A phenylalanine closed the target's chain, and the starting design gathered its third and fourth helices around that ring. The target was a winged helix-turn-helix domain-containing protein from Collinsella, possibly a single domain of it, and the design was a 94-residue minibinder.

The target sequence: MHEWHLQATREAWHRASLETTYRELSDKDIEFLLAMPPDSGPSRVSEIAKRMGVASNYASQYKRRLLEDGVIGERGRGLVGFDIPAFREFLNEKAF

The starting binder: SIEEKRKETKEKGKELFKKIKKVVKKVLGDNEENEKVINKAEDRFIERALELGSVDKKSKKILFKDLLKDLAKKFPAEATQLMIALVKFYRSLN

Predicted starting complex, target first:
Amino acid sequence: MHEWHLQATREAWHRASLETTYRELSDKDIEFLLAMPPDSGPSRVSEIAKRMGVASNYASQYKRRLLEDGVIGERGRGLVGFDIPAFREFLNEKAF
Amino acid sequence: SIEEKRKETKEKGKELFKKIKKVVKKVLGDNEENEKVINKAEDRFIERALELGSVDKKSKKILFKDLLKDLAKKFPAEATQLMIALVKFYRSLN
Repeated sequence: MHEWHLQATREAWHRASLETTYRELSDKDIEFLLAMPPDSGPSRVSEIAKRMGVASNYASQYKRRLLEDGVIGERGRGLVGFDIPAFREFLNEKAF
Repeated sequence: SIEEKRKETKEKGKELFKKIKKVVKKVLGDNEENEKVINKAEDRFIERALELGSVDKKSKKILFKDLLKDLAKKFPAEATQLMIALVKFYRSLN
């Protein structure tokens, strides 16, 4: 009983945190994150740029910003992945 | 009347899909095979719009999600680019 109340509260707090983070993202930030498919593992910035239809330096600006905000993290040279649990799935719900 | 609303929904859905078709063709390429798949997707889009009874903001969200699932299944290699393009266009309408 006590443990499931803590779990439900933790999940509600996490959802509220996802909502707050999402509201701070620009349309371009969202476009970058959508170019990181969930089933591919870490994403290479050059591939992200290709999927966005932009130059690599354009995509790198959003990479830097999203790293600073803690939305994504480095997974090796030129590779990024999501640092917020379940955020990619949350984006699938919210993007439309 | 119910008949007038269905006719209006169908017309608005076709008008919207005309714009969607341009967006989708930019991602997939403009050829006869893709045209056939896109036209079948339009039929399903219109049928769904009629089931929802409108193409308002709430209905558009459902319609675009369903369309993405439909096209991504037919074009798995382009699924990410289709998602980006459709999300971008959807957001431009609001």

Structures and binding changes alike were computed, and nothing was measured at the bench. Every mutation was in the binder, and each trial was compared with the parent sequence, the best design up to then.

The first trial put tryptophan in place of both Lys65 and Tyr90, which lay against target Phe96, and serine in place of Arg91, which formed a salt bridge with target Asp27. The result was a large predicted loss. No reliable complex emerged, perhaps because bulky rings crowded Phe96 just as the salt bridge disappeared.

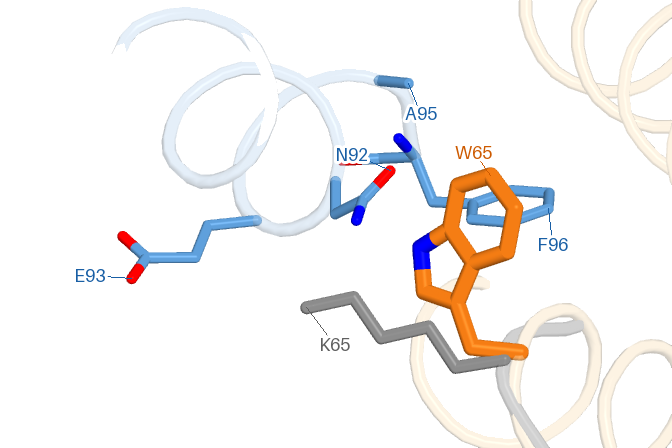
Tryptophan in place of Lys65, overlaid on the parent's pose near target Glu93 and Phe96, with the old side chain gray, the new one orange and target residues blue. Dashes in these pictures mark polar contacts in a single prediction; some don't hold up in repeat predictions, and the text doesn't count them.

Trial 2 tested histidine in place of Tyr90, a neighbor of target Phe96. It was predicted to be neutral. The smaller ring still met Phe96, which may have sufficed, although binder Arg91 stopped leaning on target Ala95.

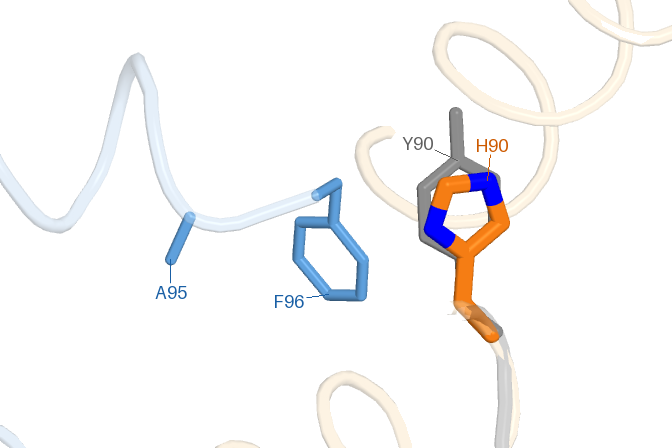
Histidine in place of Tyr90, beside target Ala95 and Phe96.

Next came methionine in place of Lys65, which touched target Phe96 and hydrogen-bonded to the backbone of Glu93. Predicted affinity hardly moved. Methionine kept the ring contact, while binder Lys61 bonded to the backbone of target Glu93 and Phe96, plausibly compensating.

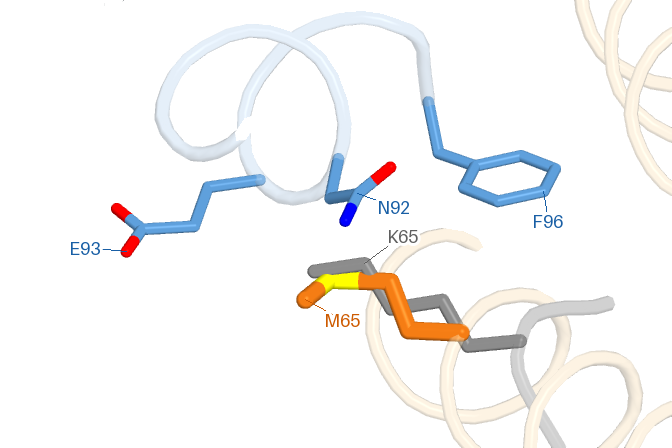
Methionine in place of Lys65, near target Glu93 and Phe96.

Trial 4 combined aspartate in place of Thr80, glutamate in place of Gln81 and valine in place of Met83. The originals had met target Ala35, Arg51 (only faintly) and Leu34, respectively. The calculation strongly disfavored the set and could not settle on a pose. Charge beside a nonpolar patch and a shorter reach toward Leu34 were both possible causes.

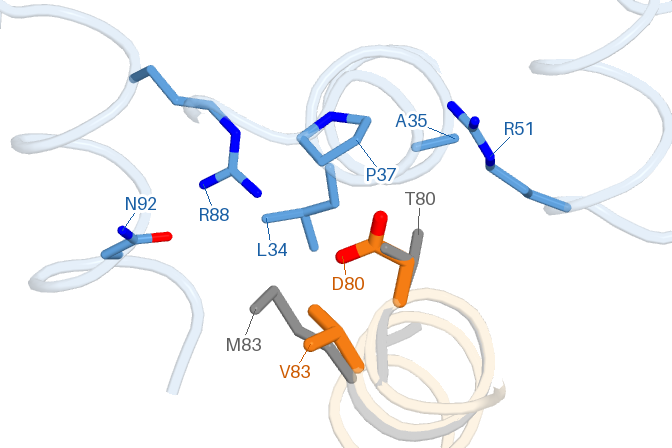
Aspartate in place of Thr80 and valine in place of Met83, overlaid on the parent's pose near target Leu34 and Ala35.

Trial 5 introduced phenylalanine in place of Lys61, beside target Phe96, and tryptophan in place of both Ile84, which rested on target Leu34, Ala35 and Arg51, and Arg91, the partner of target Asp27. This was a much poorer predicted binder. Its placement was uncertain, and the large rings may simply not have fitted.

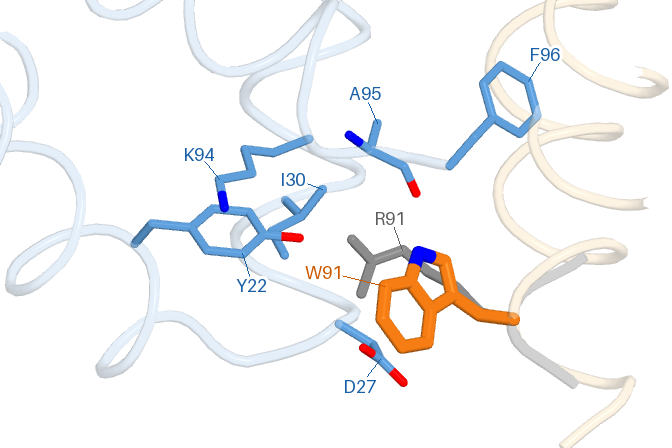
Tryptophan in place of Arg91, overlaid on the parent's pose near target Tyr22, Asp27 and Ala95.

Trial 6 put valine in place of Met83, leucine in place of Val87, arginine in place of Tyr90 and tryptophan in place of Arg91. Together the originals had covered target Leu34, Ala95, Phe96 and Asp27. Affinity was expected to fall sharply. With no dependable pose, the cost could not be assigned to any one mutation.

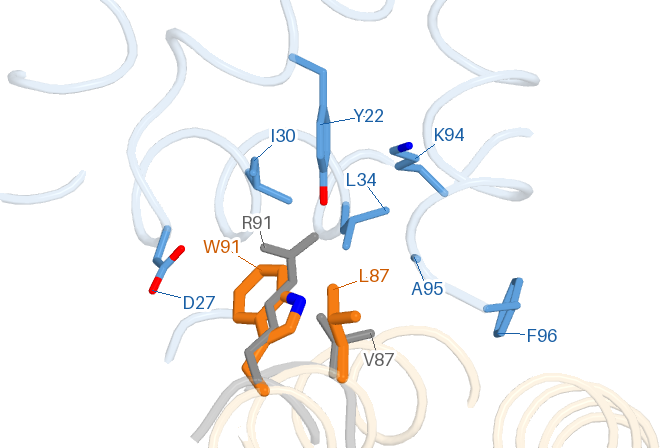
Tryptophan in place of Arg91 and leucine in place of Val87, with target Asp27, Leu34 and Phe96.

Trial 7 tried arginine in place of Lys88, which sat near the like charge of target Lys28. It gave a predicted gain and became the parent sequence. Lys28 remained close, but arginine formed a salt bridge with target Glu31 and a hydrogen bond to the backbone of Met52. Its longer reach and broad guanidinium group probably let it serve both.

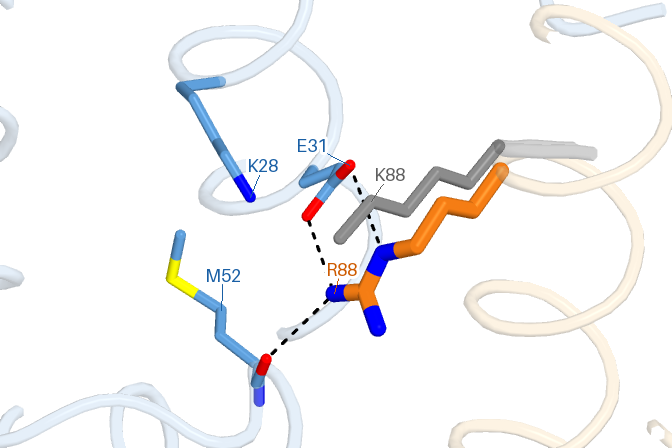
Arginine in place of Lys88, with target Lys28, Glu31 and Met52.

Trial 8 placed glycine in place of Lys19 and serine in place of Asn31, neither in steady contact with the target. It added proline in place of Thr80, then touching target Ala35 and Arg51, and glutamine in place of Met83, touching target Leu34 and Asn92. The set was predicted to be beneficial, and all four were carried forward. Proline met target Pro37 and Arg51, while glutamine kept Leu34 and hydrogen-bonded to Asn92 and the target's own Arg88. Those bonds may have helped, though no mutation was tested alone.

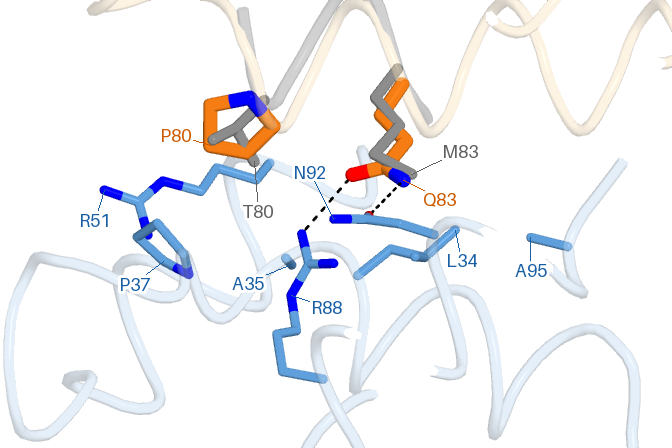
Proline in place of Thr80 and glutamine in place of Met83, with target Leu34, Pro37, Arg51, Arg88 and Asn92.

Trial 9 brought histidine in place of Lys65, leucine in place of Val87 and valine in place of Tyr90, all bordering target Phe96, with tyrosine in place of Arg91, opposite target Asp27. A large predicted loss followed. No convincing pose was found, possibly because the ring's surroundings and the salt bridge were disturbed together.

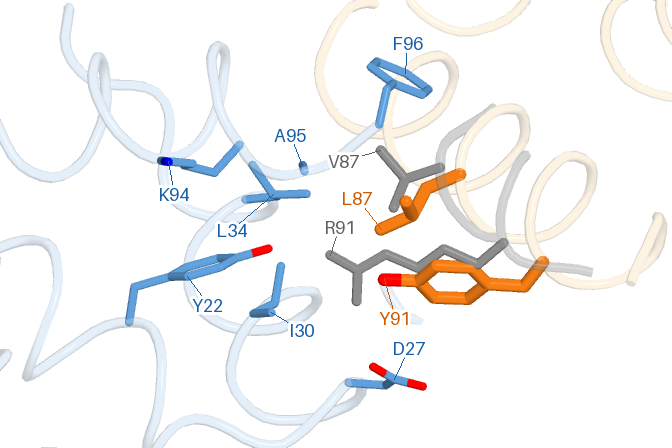
Leucine in place of Val87 and tyrosine in place of Arg91, with target Asp27, Leu34 and Phe96.

Trial 10 examined asparagine in place of Val87, which nestled against target Leu34, Ala95 and Phe96. This alone was predicted to be severely deleterious. The complex lost any well-defined pose, presumably because an amide suited those nonpolar neighbors poorly.

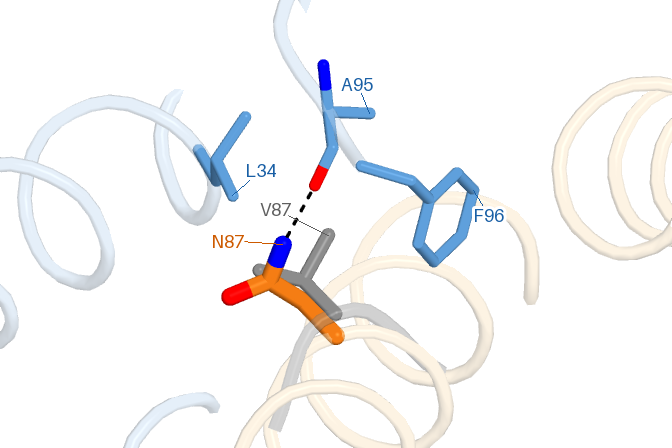
Asparagine in place of Val87, with target Leu34, Ala95 and Phe96.

In trial 11 we had phenylalanine in place of Ile84, which now contacted target Glu31, Leu34, Ala35 and Arg51. It was expected to reduce affinity greatly. The ring kept those partners, but binder Pro80 slid from target Pro37 and Arg51 to Pro38, and binder Gln83 left Leu34. The different shape apparently displaced its neighbors.

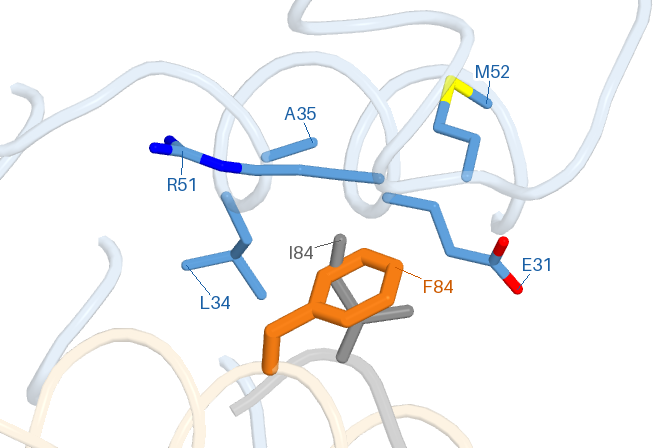
Phenylalanine in place of Ile84, with target Glu31, Leu34, Ala35 and Arg51.

Trial 12 used leucine in place of Phe64, glutamine in place of Lys65 and tryptophan in place of Tyr90, all around target Phe96, plus asparagine in place of Ile84, over target Leu34 and Ala35. The calculation heavily disfavored it. No trustworthy pose remained, perhaps because both nonpolar patches were altered at once.

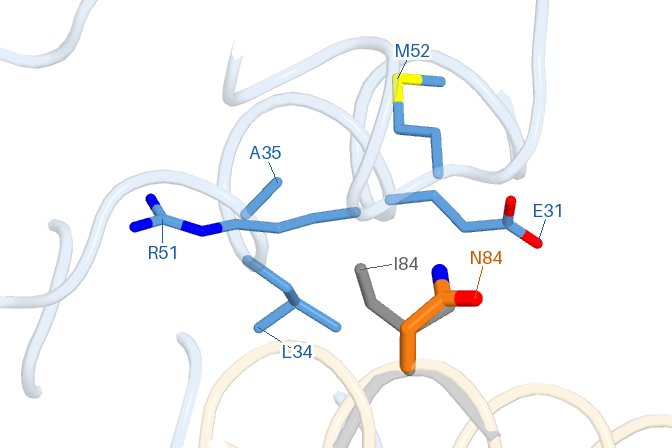
Asparagine in place of Ile84, overlaid on the parent's pose near target Leu34, Ala35 and Arg51.

Trial 13 put methionine in place of Ile84, on that patch of target Glu31, Leu34, Ala35 and Arg51. The variant was a far poorer predicted binder. Methionine touched only target Arg51 and Met52, and binder Pro80 and Gln81 lost Arg51. Taken with phenylalanine, this suggested that isoleucine's compact, branched shape mattered beyond its greasiness.

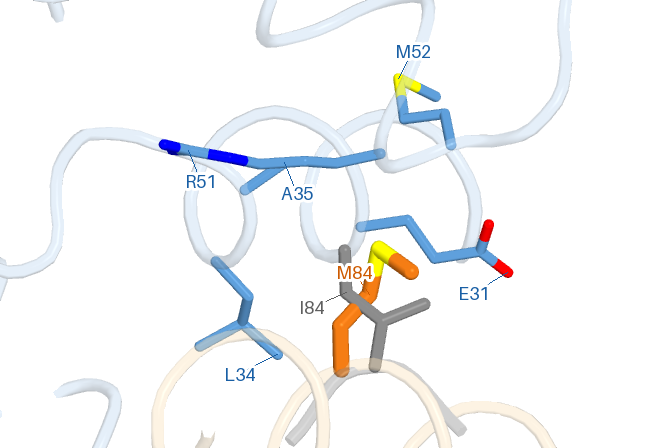
Methionine in place of Ile84, with target Leu34, Ala35, Arg51 and Met52.

Trial 14 joined serine in place of Lys65, bonded to target Glu93, with glutamate in place of Gln81, against target Arg51, and arginine in place of Gln83, bonded to target Arg88 and Asn92. The predicted loss was large. The bonds to target Glu93 and Arg88 vanished, and glutamate made no salt bridge with Arg51. Bringing one arginine near another may have added to the cost.

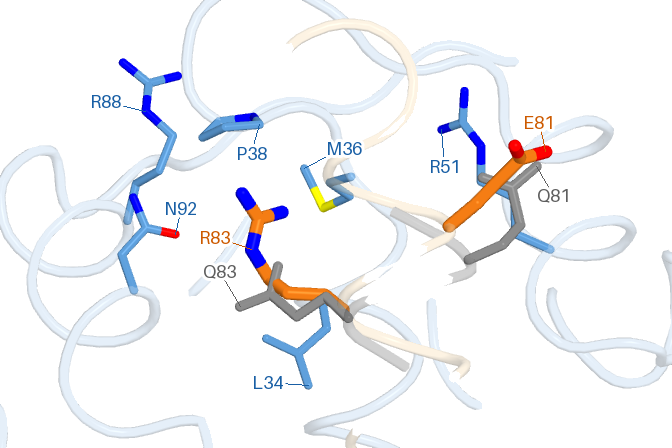
Arginine in place of Gln83 and glutamate in place of Gln81, with target Arg51, Arg88 and Asn92.

Trial 15 returned to histidine in place of Tyr90, against target Phe96. This time it was expected to enhance affinity, and it joined the parent sequence. Histidine kept Phe96, while binder Arg91 traded its bonds to target Tyr22 and Ala95 for one to the Asp27 backbone and a salt bridge with Glu31. That rearrangement may explain why a once neutral mutation helped in a new background.

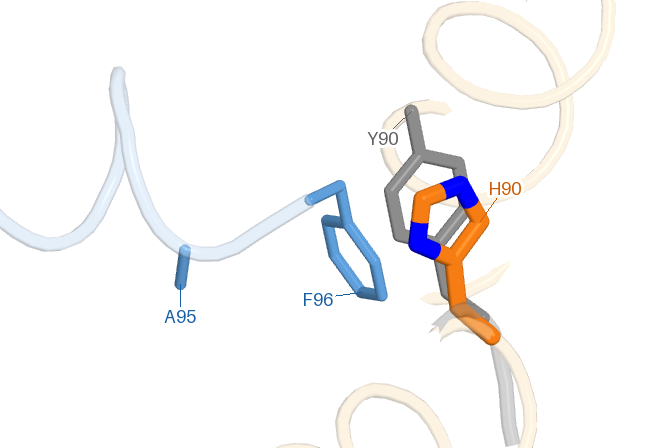
Histidine in place of Tyr90, with target Ala95 and Phe96.

Trial 16 tested asparagine in place of Gln81, which lay along target Arg51. It was predicted to be strongly deleterious. The shorter side chain only grazed Arg51, and binder Pro80, Ile84 and Arg91 also lost contacts, suggesting that reach here helped seat the helix.

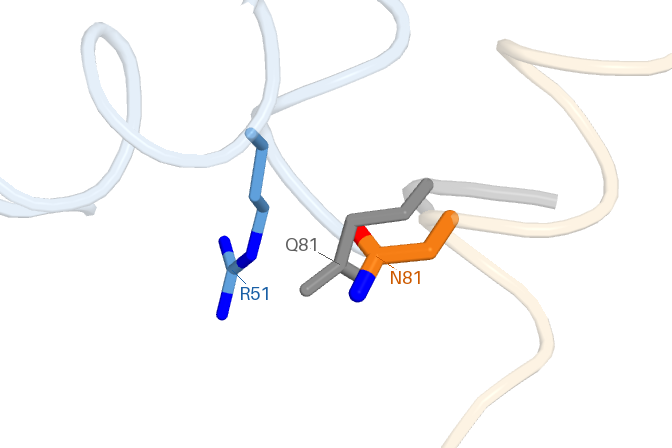
Asparagine in place of Gln81, beside target Arg51.

Trial 17 combined glutamate in place of Asp66 and asparagine in place of Phe75, neither a steady contact, with arginine in place of Gln81, beside target Arg51. The calculation favored it, and all three were kept. Despite the like charge, arginine lay against Arg51, and binder Ile84 regained its contact there. Length may have helped, but the other mutations could have contributed.

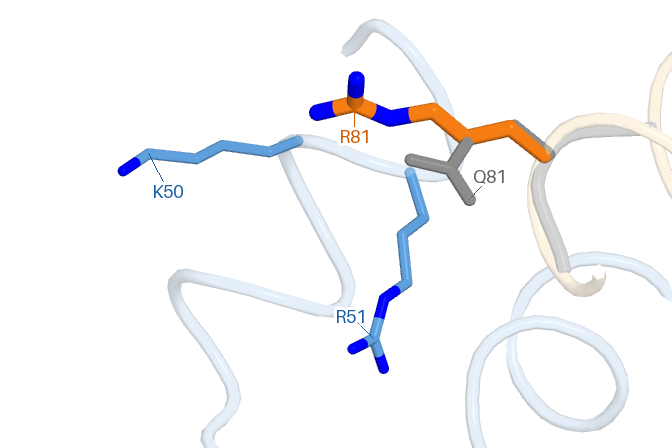
Arginine in place of Gln81, with target Lys50 and Arg51.

Trial 18 put glycine in place of Ser54, which had no steady partner, lysine in place of binder Arg88, which linked target Glu31 and Met52, and tyrosine in place of His90, beside target Phe96. Predicted affinity dropped steeply. Lysine held Glu31 but missed Met52, and binder Arg91 swung back toward target Tyr22 and Ala95. Undoing two earlier gains was the likely cause.

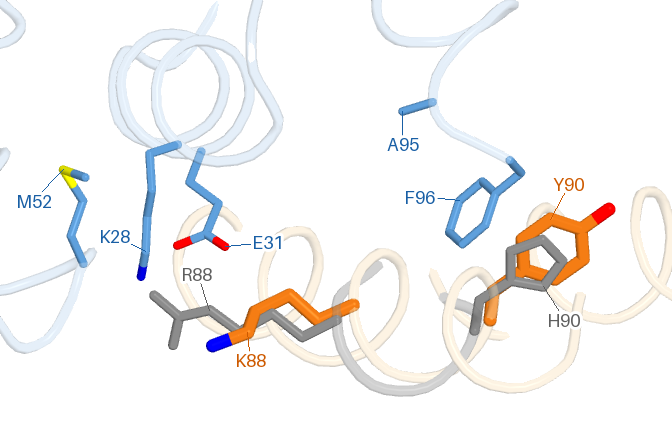
Lysine in place of Arg88 and tyrosine in place of His90, with target Glu31, Met52 and Phe96.

Trial 19 brought leucine in place of Phe64, methionine in place of Lys65 and lysine in place of His90, all touching target Phe96, and lysine in place of binder Arg88, between target Glu31 and Met52. This made a much poorer predicted binder. Phe96 kept its neighbors, but position 88 lost its salt bridge and backbone bond. Those losses, or fewer aromatic rings around Phe96, could have been responsible.

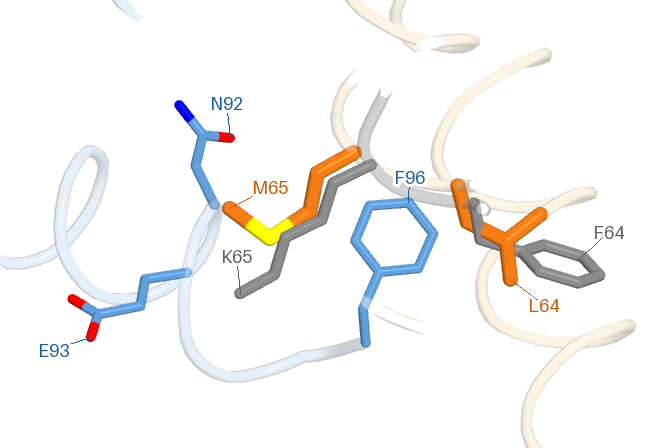
Methionine in place of Lys65 and leucine in place of Phe64, with target Glu93 and Phe96.

The best design was therefore that of trial 17, a far better predicted binder than the start, with a confidently modelled interface.

Its sequence: SIEEKRKETKEKGKELFKGIKKVVKKVLGDSEENEKVINKAEDRFIERALELGSVDKKSKKILFKELLKDLAKKNPAEAPRLQIALVRFHRSLN

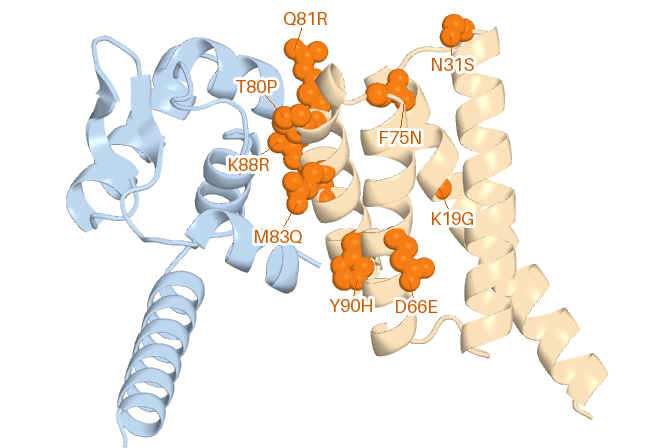
The final complex, with the target pale blue, the binder pale orange and side chains that differ from the start as orange spheres.

So what did this target want? The predictions favored enclosing its Phe96 with binder Lys61, Phe64, Lys65, Leu68, Leu86, Val87 and His90, though methionine was tolerated at 65. They favored compact, branched, nonpolar side chains at binder positions 84 and 87, over target Leu34. Around those, they favored binder arginines at 88 and 91, facing target Glu31 and Asp27, and a long side chain at 81 along target Arg51. Binder Pro80 and Gln83 completed the site, though they were favored only as part of a group.

The predictions argued against phenylalanine or methionine at binder position 84 and asparagine at 81 or 87. Every variant that replaced binder Arg91, restored lysine at 88 or introduced tryptophan was also strongly disfavored, but always with other mutations present, so those warnings were less certain.